The target is a bacterial HTH HARE-type domain-containing protein, possibly a single domain of it, and the binder is an antibody Fv.

Target sequence: MENQQEIILKTLEILLEIQLSSVKKALGKDVSKSNIIRRKSVKRKSMIEYCVQILTGEQGPLHVDKLVNILEERFGRVTDRDPLSSALAKKAKQGLLVRRVSPAMFEILS

Starting Fv: VH: QVQLQQSGTELKKPGASVKISCKATGYTFTKYAIEWIKQRPGHGLEWIGEIFIRSGYTNYNENFKGKATFTANTSSNTVYMQLSSLTSEDSAVYYCARYEGEVPLAYWGQGTLVTVSA VL: DIVMTQSQKFMSTSVGDRVSVTCKASQNVLDFLAWYQEKPGQSPKTLIYSASNRYSGVPDRFTGSASGTDFTLTITNVQSEDLAEYFCQQNLSRPYTFGGGTKLEIK

Co-folded model of the target and the binder:
Amino acid sequence: MENQQEIILKTLEILLEIQLSSVKKALGKDVSKSNIIRRKSVKRKSMIEYCVQILTGEQGPLHVDKLVNILEERFGRVTDRDPLSSALAKKAKQGLLVRRVSPAMFEILS
Amino acid sequence: QVQLQQSGTELKKPGASVKISCKATGYTFTKYAIEWIKQRPGHGLEWIGEIFIRSGYTNYNENFKGKATFTANTSSNTVYMQLSSLTSEDSAVYYCARYEGEVPLAYWGQGTLVTVSA
Amino acid sequence: DIVMTQSQKFMSTSVGDRVSVTCKASQNVLDFLAWYQEKPGQSPKTLIYSASNRYSGVPDRFTGSASGTDFTLTITNVQSEDLAEYFCQQNLSRPYTFGGGTKLEIK
């Protein structure tokens, strides 16, 4: 219960930082030179953002192969397993968005 | 042309079940998930759940667990939703719908009216 | 569940006007927000996705915007064919909940 709320809040914190940077840019203020910021406002979401959407509300981890399938079936986004697994593992190592439960198994960060 | 063709109007008695079909044409059936939406007269829309055809993955709104069941027949390019133990609360128009890339529910079936009355 | 609130159930306007349909999420849904149009006798159609992106074929007089958890669909130069009910939906967290709808009447 408390862990699920913390996962949601941490996920929201990161994505709120993205929104704040967009507002600052619209107001002509100094904007952080984050690659994340540049992708979110230009009409396309990143692969990682879609993985967060897929993983949100899951009762447990999903295998990266299932994420690959859902990315294509839901969002029409074709990706290879290895690049996706590497990207998710990098986020998990940073303590951001997702957690690596076991090899190739990811869940929303709790 | 992506098309989702649903089965026709259903008149049912309380306690019965109904199976609504959604036949997909104009695209590779197994490549895309199908979403199910409920619309009661005078009410808004309610997401029932989704089925991922190729992977076999399903998600249900908790309010519809035990009520709705999704299946698919890849030979006929058709998704089915069965509603069990019908009550008057199940009287509604039911839609199947599909994403187009990042665009949620870009294609909608024509809707299937289910009326439950004694 | 995330509650989506459209506090305006009915709105009345005239051809050529500007109207804004509002939608509030009970918690942050980021930009995972879509707007749908349902005309009488027709299935709903997607107008806006990702809070501000117009779907293909949607006139540019339809604009989506967001401020925190407050989302707005703005229709400029309203046309008679805009007579419809408008729904928002969040699609970040299952169940993907809809707002209650706003019926737009054209005088």

The site is largely helical, running along target residues 41–58 and 66–77, and mixes charged side chains with aromatic and aliphatic ones. Numbering is sequential along each chain. All structures are predicted, and every effect on binding is a computed judgment of the modelled interface, not a measurement. Each round mutates the baseline, the best design so far.

Round 1 tests heavy-chain G101A, at a CDR-H3 glycine that grazes target R74, F75 and G76. The mutation is expected to hurt. The variant has no reliable docked position, so contacts cannot explain the loss.

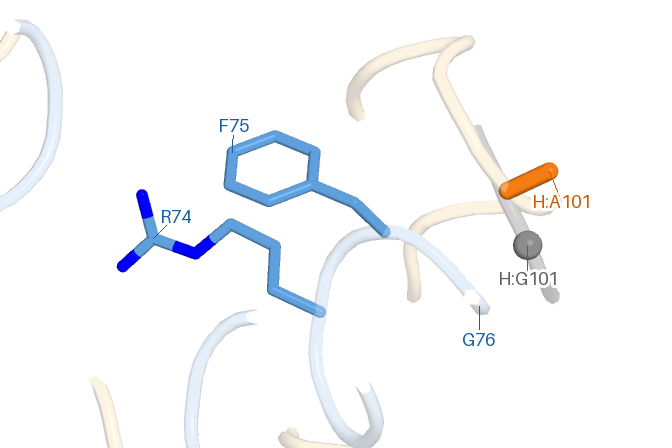
Heavy-chain G101A near target R74, F75 and G76, with the old side chain gray, the new one orange and target residues blue. Throughout, dashed lines are the polar contacts of just the one model drawn; the description keeps to bonds found in a majority of the models.

Round 2 makes light-chain N28T in CDR-L1, where the asparagine brushes target L16. The computed effect is neutral, and the mutation is dropped. Threonine makes no consistent target contact, which suggests a peripheral position.

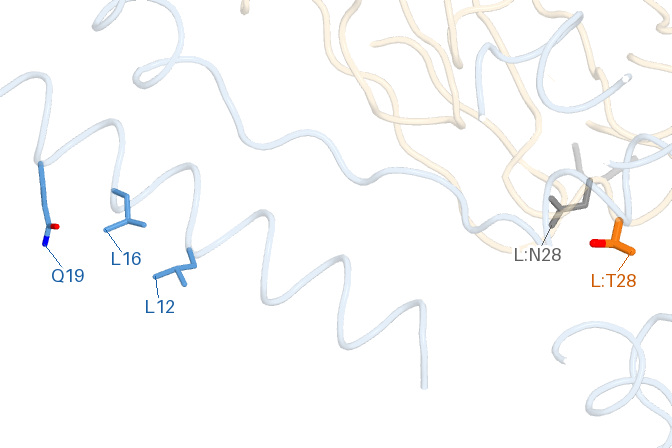
Light-chain N28T near target L12, L16 and Q19.

Round 3 introduces light-chain D31T, replacing a CDR-L1 aspartate that forms a salt bridge with target K45. This is computed to be unfavorable. No binding mode is predicted with confidence, though losing the charge pair may contribute.

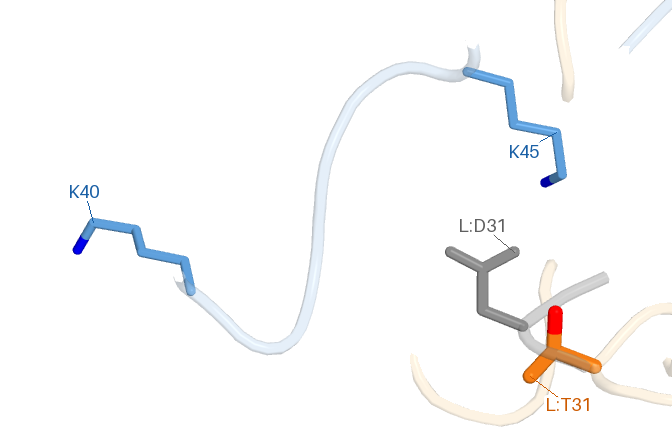
Light-chain D31T beside target K40 and K45.

In round 4, heavy-chain R54F replaces a CDR-H2 arginine that forms salt bridges with target E72 and E73. Predicted binding is essentially unchanged, and the baseline stays. Phenylalanine keeps only the backbone hydrogen bond to E73, so the salt bridges appear dispensable here.

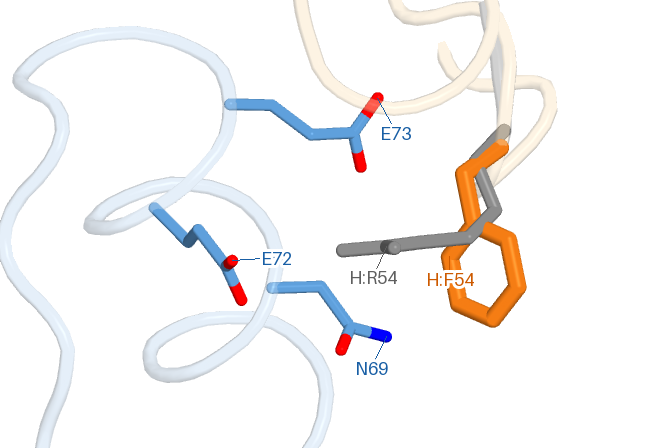
Heavy-chain R54F beside target N69, E72 and E73.

Round 5 tests light-chain R94F in CDR-L3. The arginine pairs with target E58 but also lies near the like charge of target R74. The mutation is expected to help greatly and enters the baseline. The ring packs against target G57 and E58, while heavy-chain N59 gains a hydrogen bond to E58 and light-chain L92 gains packing on target T56. Removing repulsion and adding packing probably outweigh the lost salt bridge.

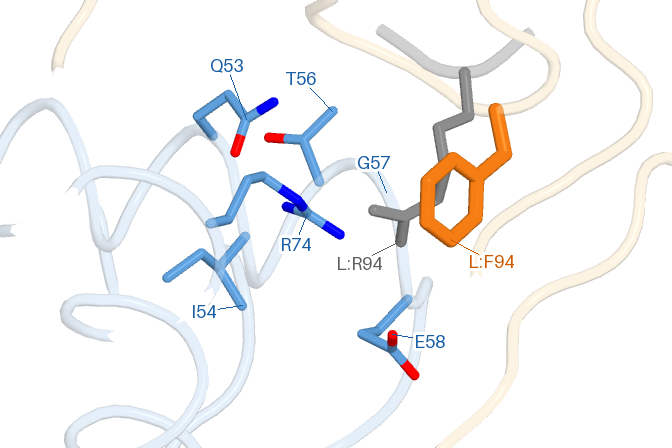
Light-chain R94F among target Q53, G57, E58 and R74.

Round 6 combines heavy-chain E50D/R54K/S55G in CDR-H2. E50 forms a salt bridge with target R74, R54 engages target N69, E72 and E73, and S55 hydrogen bonds to E73. The set is computed to be strongly unfavorable, and its placement on the target is uncertain. The shorter aspartate may fail to reach R74, and glycine lacks serine's hydroxyl, but the individual effects cannot be separated.

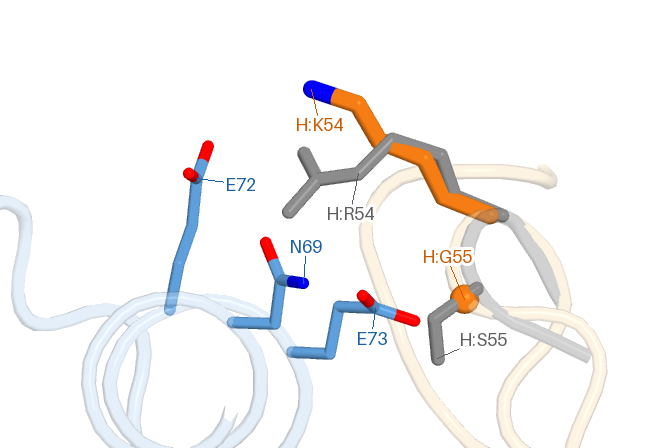
Heavy-chain R54K/S55G near target N69, E72 and E73, with the variant laid onto the earlier pose.

Round 7 makes light-chain L92Y, at a CDR-L3 leucine resting against target Q53 and T56. It is expected to hurt badly. Tyrosine retains T56 but loses Q53, a small difference that does not explain so large a penalty.

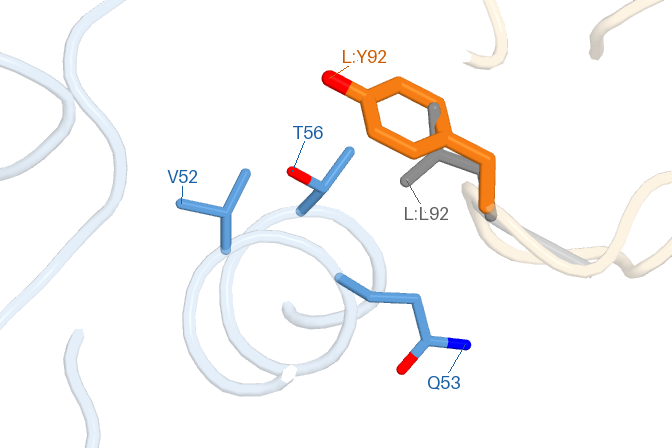
Light-chain L92Y beside target V52, Q53 and T56.

Round 8 joins heavy-chain F52M/N59Y with light-chain N91Y. F52 lies against target I70, E73 and R74, N59 hydrogen bonds to target E58, and the N91 backbone bonds to target Q53. The combination is computed to be favorable and becomes the baseline. M52 and Y91 preserve their predecessors' contacts, while Y59 keeps the E58 bond, packs against that residue and reaches target K66. A longer side chain with both a ring and a hydroxyl plausibly suits this spot, although no single mutation can be credited.

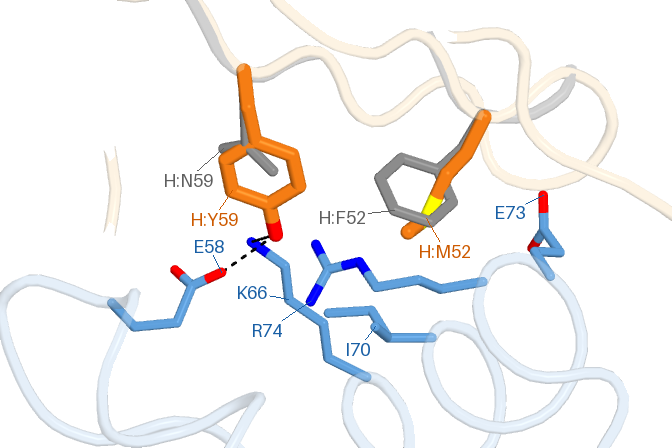
Heavy-chain F52M/N59Y near target E58, K66, I70, E73 and R74, with the old binder laid onto the new pose.

Round 9 pairs heavy-chain G101N with light-chain L92Y. The glycine skims target R74 through G76, and the leucine contacts target Q53 and T56. The pair is computed to make little difference and is not kept. The binder shifts, N101 remains marginal, and Y92 packs only on T56. Since asparagine is accommodated here, simple crowding is an unlikely explanation for the alanine result in round 1.

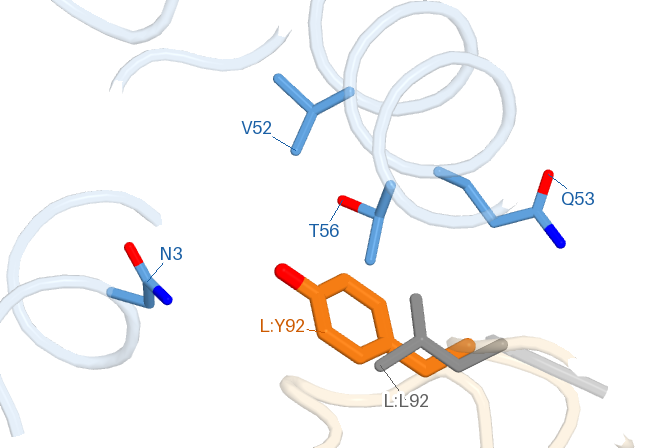
Light-chain L92Y with target V52, Q53 and T56.

Round 10 tests heavy-chain A33E/E50Y/R54H. A33 in CDR-H1 makes a backbone-to-backbone hydrogen bond with target E73, E50 pairs with target R74, and R54 contacts target N69, E72 and E73. A strongly unfavorable effect is computed. E33 takes over the R74 salt bridge, heavy-chain Y50 bonds to target E58, and H54 keeps only the backbone bond to E73. The binder moves, and heavy-chain Y59 loses E58 while Y57 loses target I70. Relocating the acid may disturb the surrounding fit, but these mutations are not tested singly.

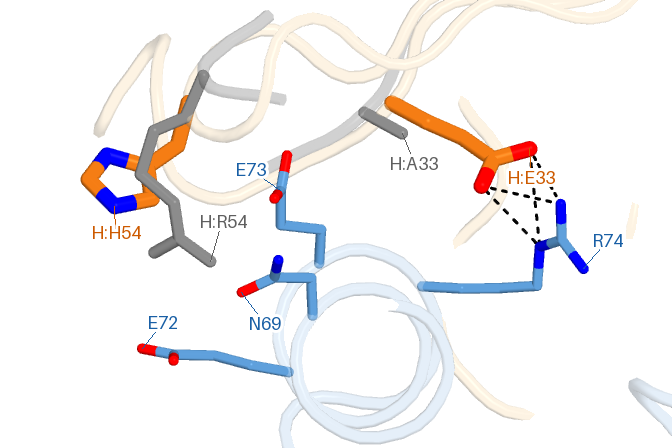
Heavy-chain A33E/R54H near target N69, E72, E73 and R74.

In round 11, heavy-chain Y32H/G101N alters two lightly engaged residues, Y32 near target E73 and G76, and G101 near target R74 through G76. No appreciable change in binding is expected, so the baseline holds. Both replacements make only glancing contact, consistent with positions that contribute little directly.

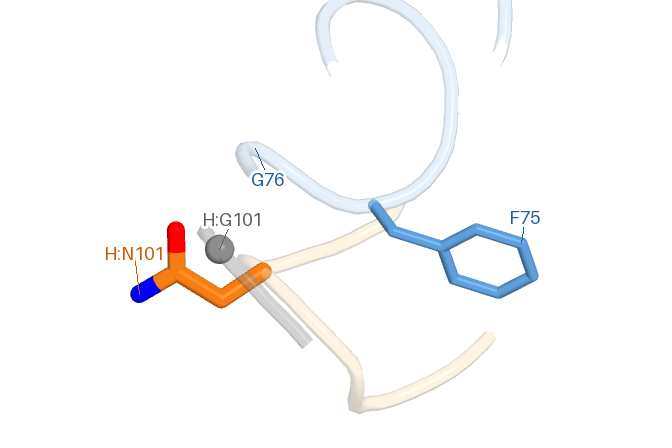
Heavy-chain G101N beside target F75 and G76.

Round 12 applies light-chain L92Y alone to the current baseline, where leucine still touches target Q53 and T56. This time the computed effect is neutral, and the mutation is set aside. Tyrosine packs on target V52 and T56 and makes a backbone hydrogen bond to T56, while light-chain Y91 gains target F75. The contrast with round 7 suggests that the mutations from round 8, perhaps the adjacent Y91, help accommodate the ring.

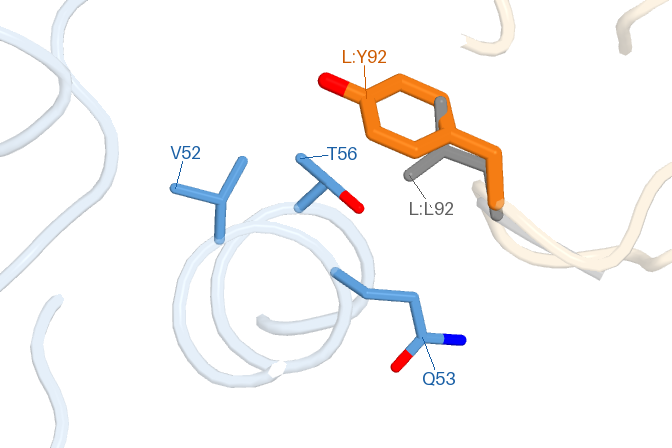
Light-chain L92Y near target V52, Q53 and T56.

Round 13 tests light-chain L30N/L92Y. L30 in CDR-L1 makes only slight contact with target V52, and L92 rests on target Q53 and T56. The pair is expected to help, and both mutations are carried forward. N30 makes a backbone hydrogen bond to target K45, although light-chain D31 loses its K45 salt bridge. Y92 now covers V52, Q53 and T56 and bonds to T56 through its backbone. Comparison with round 12 points to L30N as the source of the gain when Y92 is present, perhaps because a smaller polar neighbor lets the ring settle.

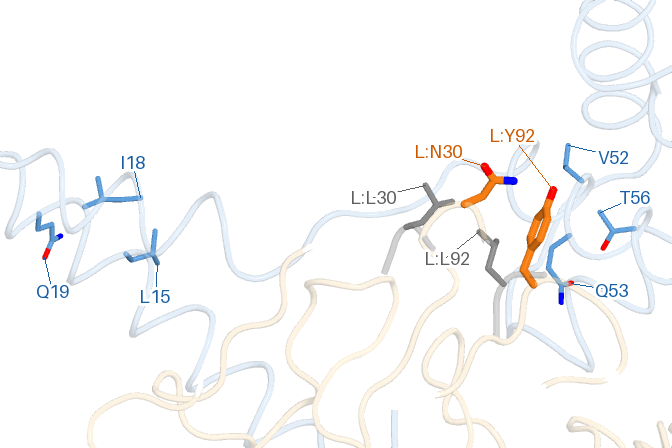
Light-chain L30N/L92Y near target L15, V52, Q53 and T56.

Round 14 combines heavy-chain I53V with light-chain D31M/Y92W. I53 and D31 lie at the fringe of target E73 and K45, respectively, while Y92 spans target V52, Q53 and T56. Together the mutations are expected to hurt substantially. V53 stays marginal, M31 packs on K45, and W92 keeps the packing but loses the backbone bond to T56. The binder shifts, giving up contacts with target V42, N69 and R77. The larger ring or the lost negative charge could be responsible.

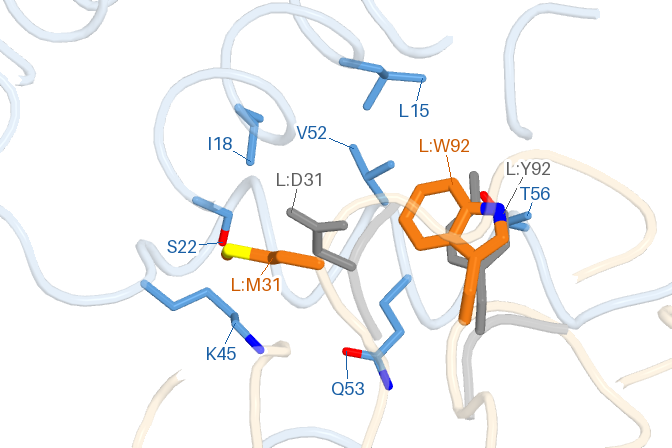
Light-chain D31M/Y92W near target K45, V52, Q53 and T56, with the old binder laid onto the new pose.

Round 15 makes heavy-chain K31H/S55E with light-chain F94L. K31 brushes target E72 and E73, S55 hydrogen bonds to E73, and F94 packs against target G57 and R74. The result is computed to be highly unfavorable. H31 remains peripheral, E55 bonds to target N69 but brings a negative charge close to E73, and L94 scarcely reaches G57 and R74. The binder moves, and heavy-chain E102 loses its backbone bond to target F75. Repulsion and poorer packing are both plausible causes.

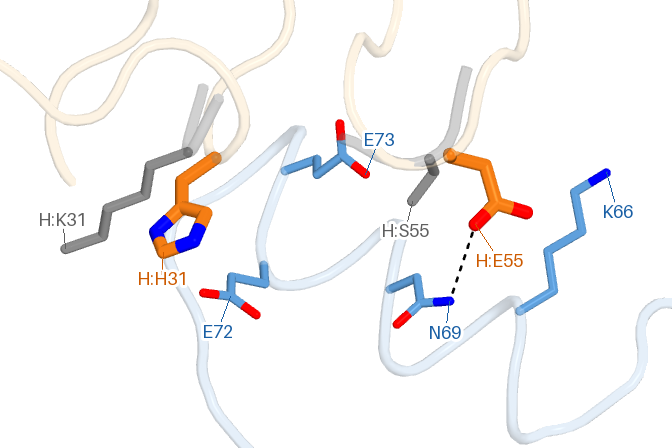
Heavy-chain K31H/S55E near target N69, E72 and E73, with the old binder laid onto the new pose.

The best design comes from round 13 and carries heavy-chain F52M/N59Y and light-chain L30N/N91Y/L92Y/R94F. Its interface is modelled with confidence, and its predicted binding is far better than that of the starting Fv.

Final Fv: VH: QVQLQQSGTELKKPGASVKISCKATGYTFTKYAIEWIKQRPGHGLEWIGEIMIRSGYTYYNENFKGKATFTANTSSNTVYMQLSSLTSEDSAVYYCARYEGEVPLAYWGQGTLVTVSA VL: DIVMTQSQKFMSTSVGDRVSVTCKASQNVNDFLAWYQEKPGQSPKTLIYSASNRYSGVPDRFTGSASGTDFTLTITNVQSEDLAEYFCQQYYSFPYTFGGGTKLEIK

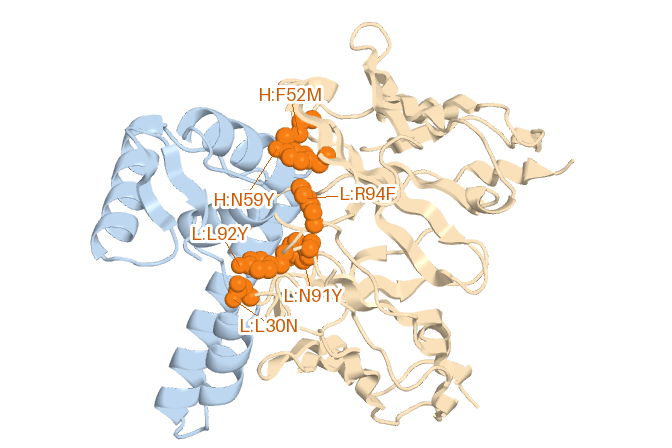
The final complex, with the target pale blue, the binder pale orange and side chains that differ from the start as orange spheres.

The predictions favor a binder that surrounds target E73, R74 and F75. In the heavy chain, this means glutamate at 50 for R74, serine at 55 and the A33 backbone for E73, and hydrophobic packing from M52 and Y99. Tyrosines at heavy-chain 57 and 59 supply packing and hydrogen bonds around target I70, N69 and E58, while E102 meets target R44 and R77. Heavy-chain 54 tolerates either arginine or phenylalanine.

In the light chain, the predictions favor aromatic residues at 32, 91 and 94 across target Y50, Q53, G57 and F75, with phenylalanine at 94 giving the clearest single gain. Tyrosine at 92 suits target V52 through T56 when accompanied by N30 and the round 8 mutations. They disfavor a positive charge at light-chain 94 beside target R74, threonine at light-chain 31 and alanine at heavy-chain 101. Replacing heavy-chain E50 or S55, especially with an acid near target E73, and enlarging light-chain 92 to tryptophan also look risky, though that evidence comes only from combined mutations.